# Side-chain swaps in a minibinder against a Dyadobacter DUF4160 protein

A tryptophan on a helix is the landmark of this site on the DUF4160 domain-containing protein from Dyadobacter. The same helix carries valine, leucine and several polar residues, and nearby strands and loops mix phenylalanines with charged side chains.

Target sequence: MPKILEYFGIVFYFYSNDHLPIHVHVSYNEFETVFEIFFEEGKLKEVRLRDVPGIEALPAVQFKEARKVIEAYAEVIVNRWTDFFVLKKKVSIIKITKRL

Starting minibinder, 93 residues: SAKFAGMSIEELEAEMRRRIKALIQNNRSIIGKVALFAKMFELFMKAKAGEAEESEIDEVEAEIEPDEFAGSLLQLVAIIRTMRAANRARRAQ

Structure prediction before any mutation:
Amino acid sequence: MPKILEYFGIVFYFYSNDHLPIHVHVSYNEFETVFEIFFEEGKLKEVRLRDVPGIEALPAVQFKEARKVIEAYAEVIVNRWTDFFVLKKKVSIIKITKRL
Amino acid sequence: SAKFAGMSIEELEAEMRRRIKALIQNNRSIIGKVALFAKMFELFMKAKAGEAEESEIDEVEAEIEPDEFAGSLLQLVAIIRTMRAANRARRAQ
């Protein structure tokens, strides 16, 4: 389960057994939400949320920040997803140190 | 395609990776073909290692549906065949 992004304590990662649609697990402390991500012509077009069974969803503040990161890094997320699941490359974490 | 026949092993790999990434980024519906892309890339790497059989390439080609992406996917197969031919020619020297 590779971590792909970190933003002020919010961790973004892929699950090891990934199916469509593209989805990113986003965690902060004990909270976690899954973001299902839909692209059209390389652009982010829709995001759907899914709960993780037995885990509370992200608090409102972290949810808002996580959505900003996903919108700003959508192309990076798709490229790293492709690297990991299709091209079988290891992916490293990108630490985002500037506020969005 | 004759375009691929002049490429080095390194250039063929770069082209294969580039085309797969472009397809996934440019077509929402093509994302549903992830398993096929992964299979094609695995077979490409087998061809690079000299371990791909023509019958394996034929099987992957047969998985391509006759939709608007078929031409792009057939180009990936052409790259795999070109890599296999390049490896065989190198080993015959």

All structures and binding effects here are model predictions, and experiments might show something different. Each step makes one or two swaps in the baseline, the best design so far.

## 1. K21L and N26L

Consider K21L and N26L, both in the binder's first helix. Relative to the starting design, predicted affinity is lowered. Two polar side chains become hydrophobic, but neither design can be placed reliably on the target, so there are no contacts to explain the loss. The start remains the baseline.

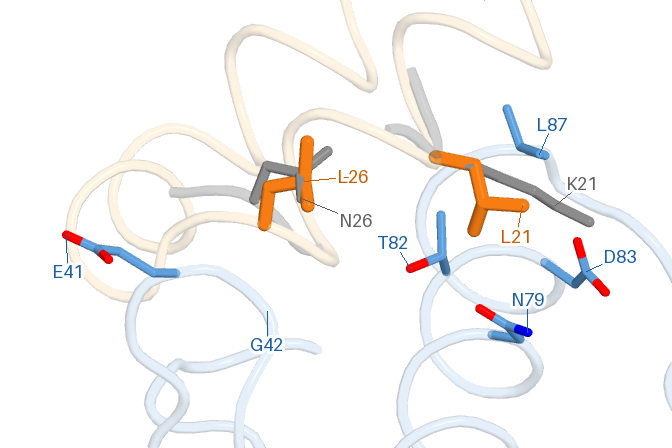
K21L and N26L near target E41, G42, N79, T82, D83 and L87, with old side chains in gray, new ones in orange and target residues in blue. Throughout, dashed lines are the polar contacts of just the one model drawn; some don't hold up in repeat predictions, and the text doesn't count them.

## 2. R28Y

One would expect the R28Y variant to bind more tightly than the baseline. With arginine at this second-helix position the binder has no settled placement, and with tyrosine it acquires one. The ring rests against target I22, F38 and F39, and the residue hydrogen-bonds to the backbone of target I22 and I37. Tyrosine plausibly helps by covering a hydrophobic patch while satisfying the polar main chain beside it. R28Y is carried forward.

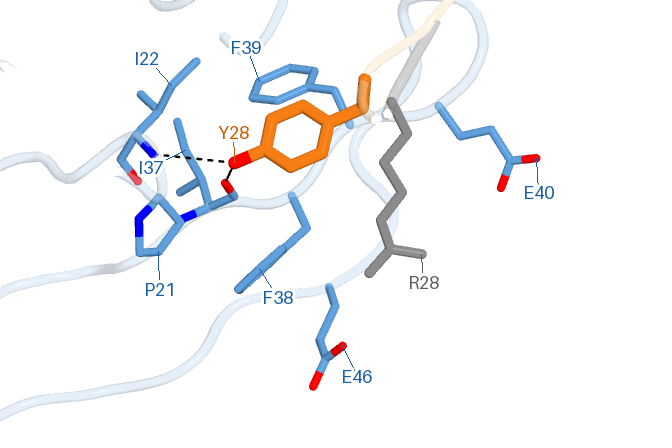
R28Y with target P21, I22, I37, F38, F39, E40 and E46.

## 3. V34M and F37Y

Making V34M and F37Y in the second helix strongly disfavors predicted binding. In the baseline, binder V34 sits against the target's tryptophan, W81, and binder F37 grazes target V86. The variant loses its defined placement. Both new side chains are longer, so crowding is a reasonable guess, though neither can be blamed individually. Both are dropped.

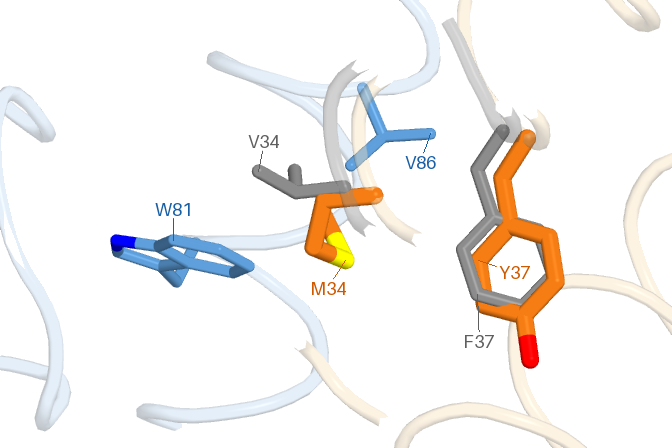
V34M and F37Y beside target W81 and V86.

## 4. N26L and F41N

With N26L and F41N, computed affinity is essentially neither raised nor lowered. Binder position 26 keeps its hydrogen bond to target E41, which runs between backbones and needs no particular side chain. In the second helix, N41 lies against target L87 as the phenylalanine did. Elsewhere, binder R17 comes to rest on target K89 and binder Q25 hydrogen-bonds to target N79, with no net benefit. The baseline stands.

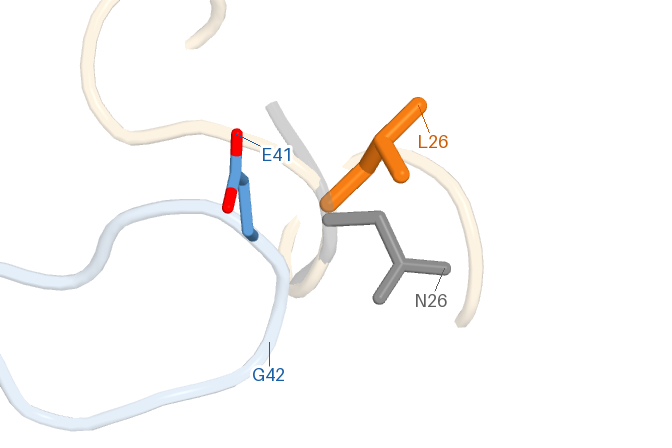
N26L next to target E41 and G42.

## 5. I24V

The I24V variant is expected to bind more weakly than the baseline. Binder I24, in the first helix, contacts target T82, and with valine there the complex becomes uncertain. Valine keeps the branching but is a carbon shorter, which suggests that reach toward the target helix matters. Isoleucine stays.

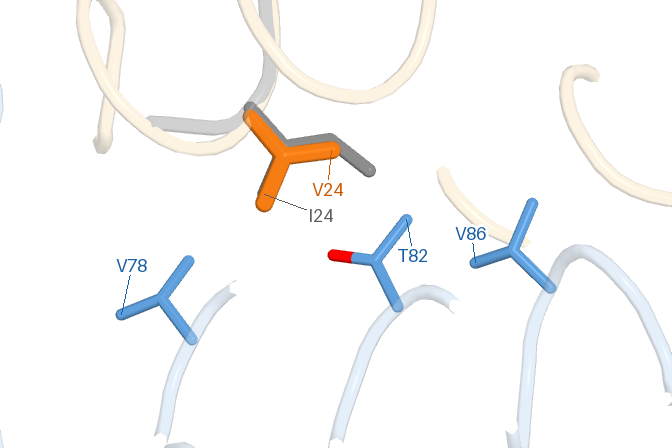
I24V, laid onto the earlier design's pose, with target V78, T82 and V86.

## 6. I24M

At the same position, I24M has a roughly neutral influence on modelled binding. Methionine keeps the contact with target T82 and extends to W81. Binder N27 and V34 pick up target I22 and L20 respectively, while binder I31 leaves target W81 and binder R17 moves away from target K89. This fits the idea that position 24 needs enough nonpolar length, with little reward for more. The swap is not kept.

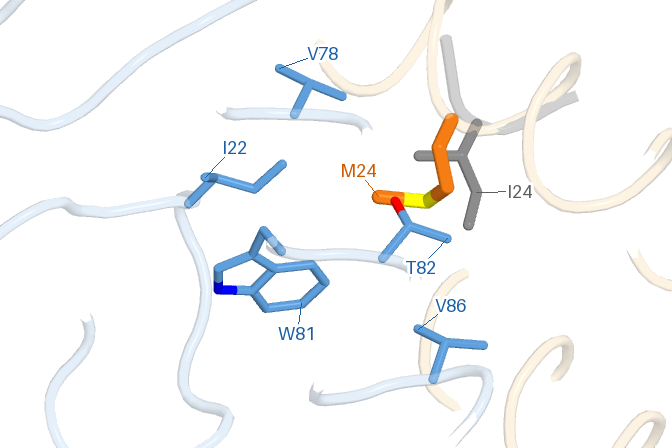
I24M among target I22, V78, W81, T82 and V86.

## 7. F41L

Take F41L: predicted affinity falls sharply. The binder's phenylalanine leans on target L87, whereas the leucine variant has no dependable docking arrangement. It is tempting to conclude that a ring is required, but asparagine is tolerated here alongside N26L in step 4. The contacts do not explain the difference, and the baseline keeps F41.

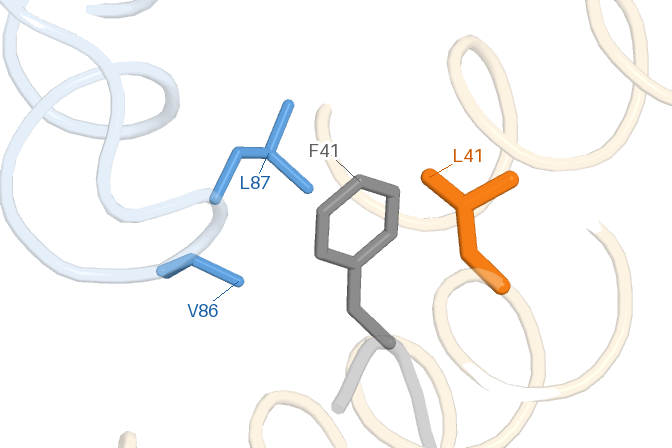
F41L facing target V86 and L87.

## 8. R17I and I24S

One would expect much weaker binding from the variant with R17I and I24S. In the baseline's first helix, R17 touches target L87 while sitting near the like charge of target K89, and I24 meets target T82. After the swaps, no interface can be assigned with confidence. A short, polar serine at 24 would fit the loss seen with valine, but R17I may contribute too. Neither is retained.

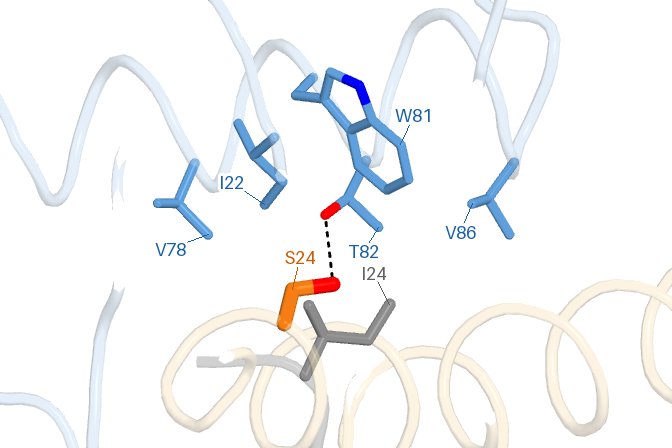
I24S with target I22, V78, W81, T82 and V86.

## 9. Q25K

Q25K, in the first helix, is predicted to favor binding. The glutamine only brushes target G42, E75, V78 and N79. Lysine settles against G42 and E75, with a main-chain hydrogen bond to the glycine and a salt bridge to the glutamate. Binder K21 also gains contact with target N79, and binder R17 is no longer close to the charge of target K89. A complementary charge seems to firm up a loose part of the interface, and K25 joins the baseline.

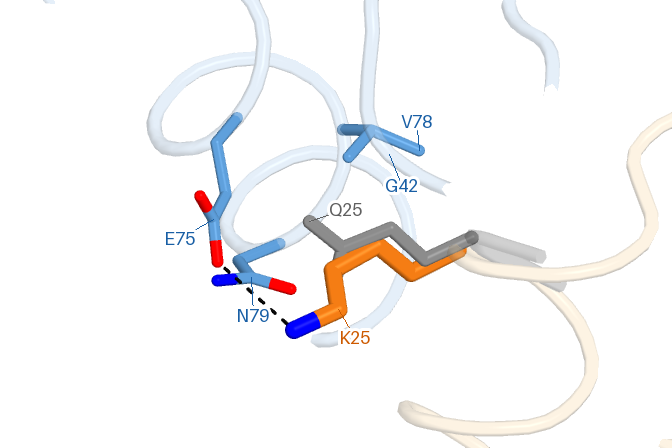
Q25K with target G42, E75, V78 and N79.

## 10. Y28P

Consider Y28P, which greatly lowers computed affinity. Binder Y28 covers target I22, F38 and F39 and hydrogen-bonds to the backbone of target I37, while the proline variant cannot be positioned reliably. Proline lacks the aromatic ring, the hydroxyl and the backbone NH, and it may also distort the local structure. The swap is discarded.

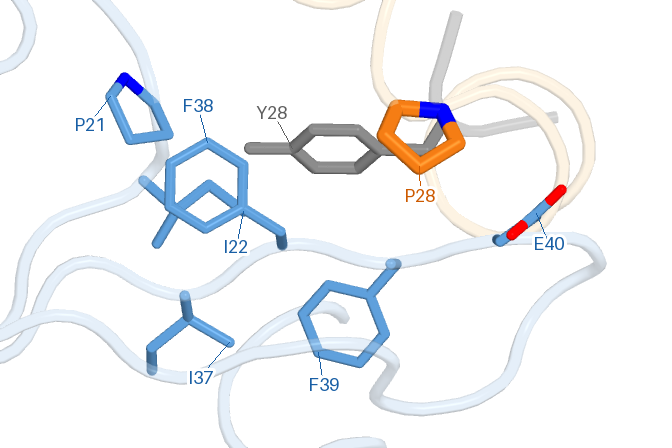
Y28P beside target P21, I22, I37, F38, F39 and E40.

## 11. I20W and K21H

A variant carrying I20W and K21H is expected to bind far more weakly. Both first-helix residues touch target L87 in the baseline, and K21 also lies along target N79 and T82 and forms a salt bridge with D83. The variant has no well-defined binding mode. Histidine, shorter and mostly uncharged, probably cannot keep that bridge, and tryptophan may be too bulky, but their effects are not separated. The baseline is unchanged.

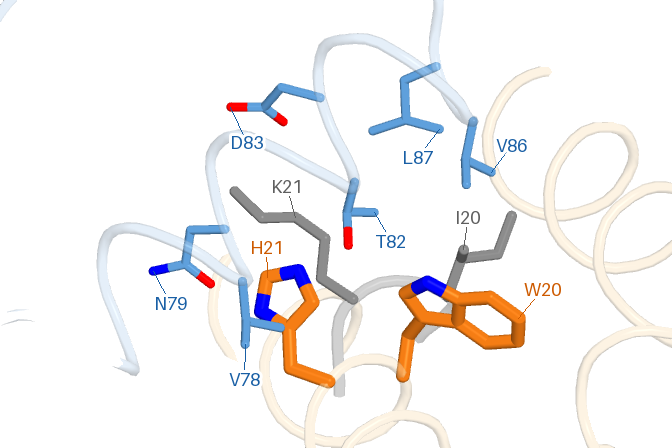
I20W and K21H with target V78, N79, T82, D83, V86 and L87.

## 12. N26K and F41Y

Together, N26K and F41Y strongly favor predicted binding. Binder N26 only skims target E41 and G42 in this baseline, whereas K26 makes the backbone hydrogen bond to E41. Binder Y41 keeps the contact with target L87. Binder K25 also gains target F39 and a hydrogen bond to N79.

Against that, binder K21, I24 and Y28 lose their packing with target L87, T82 and F39 respectively, and binder R17 again approaches target K89. A positive charge near the acidic loop may help, but the contacts do not fully explain so large a gain or assign it to one swap. Both are carried forward.

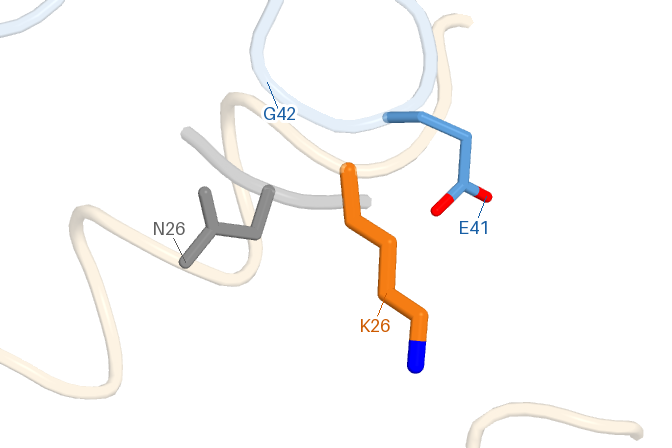
N26K alongside target E41 and G42.

## 13. G32M and F37R

With G32M and F37R in the second helix, modelled affinity drops steeply. Binder G32 has no persistent partner on the target and F37 only just reaches target V86, yet the variant loses its clear placement. Added bulk, or a charge near a hydrophobic surface, could be responsible, though such sparse contacts cannot settle it. Neither swap is kept.

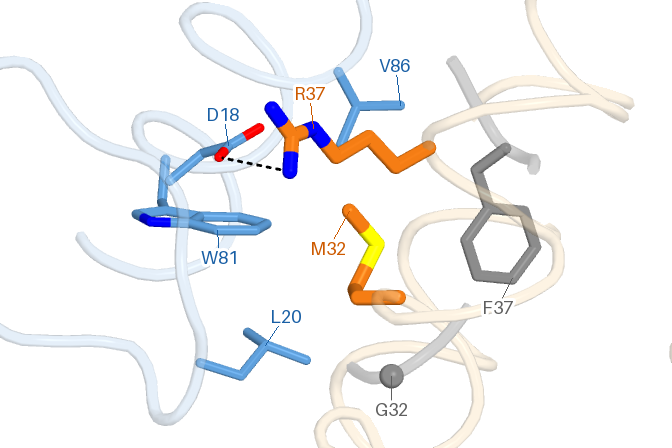
G32M and F37R with target D18, L20, W81 and V86.

## 14. K25R

One would expect K25R to bind much more weakly than the baseline. Arginine preserves the salt bridge to target E75, the hydrogen bonds to G42 and N79 and the contact with V78. It trades packing against target F39 for packing against E75, and binder I24 regains target T82. The broad guanidinium group may fit less well, but these modest changes hardly explain the size of the loss. Lysine stays.

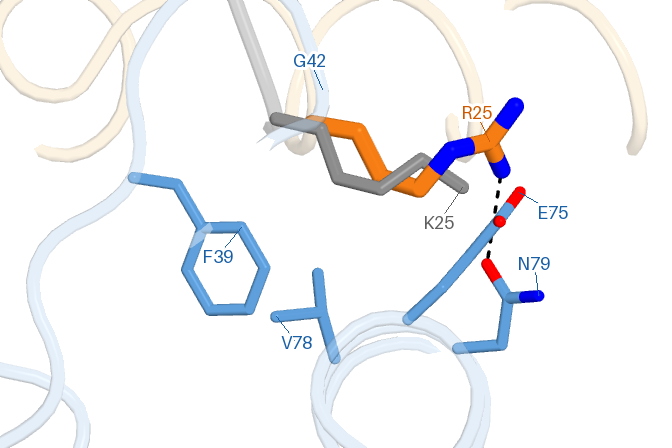
K25R among target F39, G42, E75, V78 and N79.

## 15. R17E and Y28R

The pair R17E and Y28R strongly favors computed binding. Binder position 17 still touches target L87, but its like-charge encounter with target K89 becomes a salt bridge. Binder R28 keeps the contact with target F38, gives up a backbone hydrogen bond to F39 and forms salt bridges with E40 and E46, despite the nearby target R48. Binder I20 loses target L87, and binder K25 loses its bridge to target E75.

Better charge matching is the likely reason, though neither swap is isolated. Arginine at 28 is the starting residue, which fares worse than tyrosine in step 2, so either its value depends on the surrounding swaps or E17 outweighs its cost. Both enter the baseline.

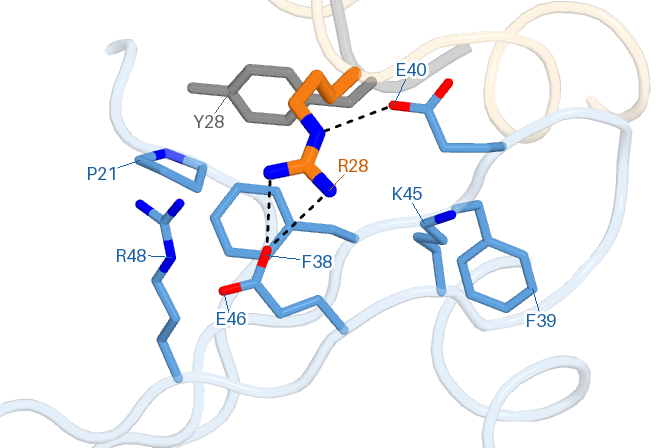
Y28R with target P21, F38, F39, E40, K45, E46 and R48.

## 16. K26R and Y41F

Consider K26R and Y41F, which leave predicted affinity about where it is. Binder R26 keeps the backbone hydrogen bond to target E41, and binder F41 keeps the contact with target L87. Unless the swaps offset each other, the tyrosine hydroxyl adds little and either basic residue serves at 26. The baseline retains K26 and Y41.

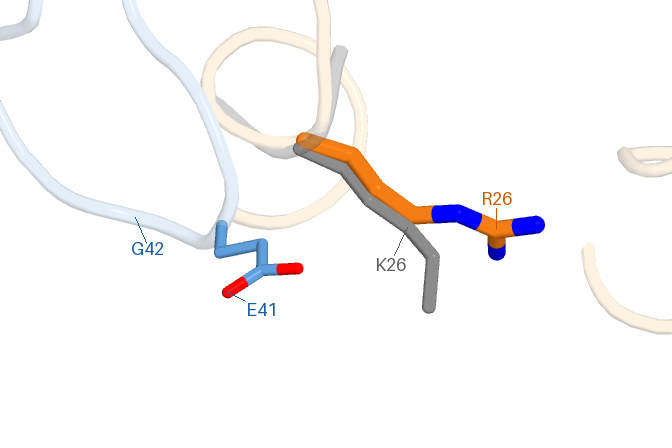
K26R next to target E41 and G42.

## What this target wants from a binder

The best design is that of step 15, predicted to bind far better than the start and with a confidently modelled interface. It carries R17E, Q25K, N26K and F41Y, with position 28 back at arginine.

Final sequence: SAKFAGMSIEELEAEMERRIKALIKKNRSIIGKVALFAKMYELFMKAKAGEAEESEIDEVEAEIEPDEFAGSLLQLVAIIRTMRAANRARRAQ

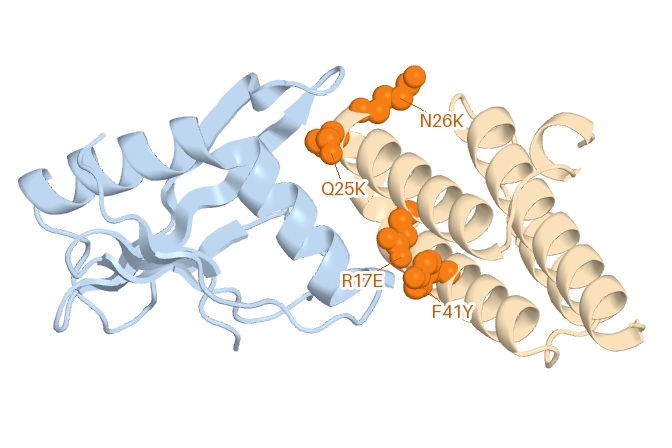
The final complex, with the target in pale blue, the binder in pale orange and side chains that differ from the start as orange spheres.

The predictions favor a first helix whose charges complement the target: glutamate at 17 for target K89, lysine at 21 for target D83, and lysine at 25 among target F39, G42, E75, V78 and N79. Binder position 26 holds target E41 through its backbone and appears to accept lysine or arginine. Position 24 does best with isoleucine or methionine among the residues tried.

In the second helix, position 28 favors a large side chain that lies against target F38 and also makes polar contacts, either tyrosine or, in the final setting, arginine reaching target E40 and E46. Binder I31 and V34 cover target W81, binder A38 meets target V86, and tyrosine or phenylalanine at 41 rests on target L87.

The predictions disfavor shortening binder position 24, arginine at 25, proline at 28 and leucine at 41. On the less direct evidence of paired swaps, they also argue against replacing binder K21 or adding bulk or charge around binder positions 32, 34 and 37.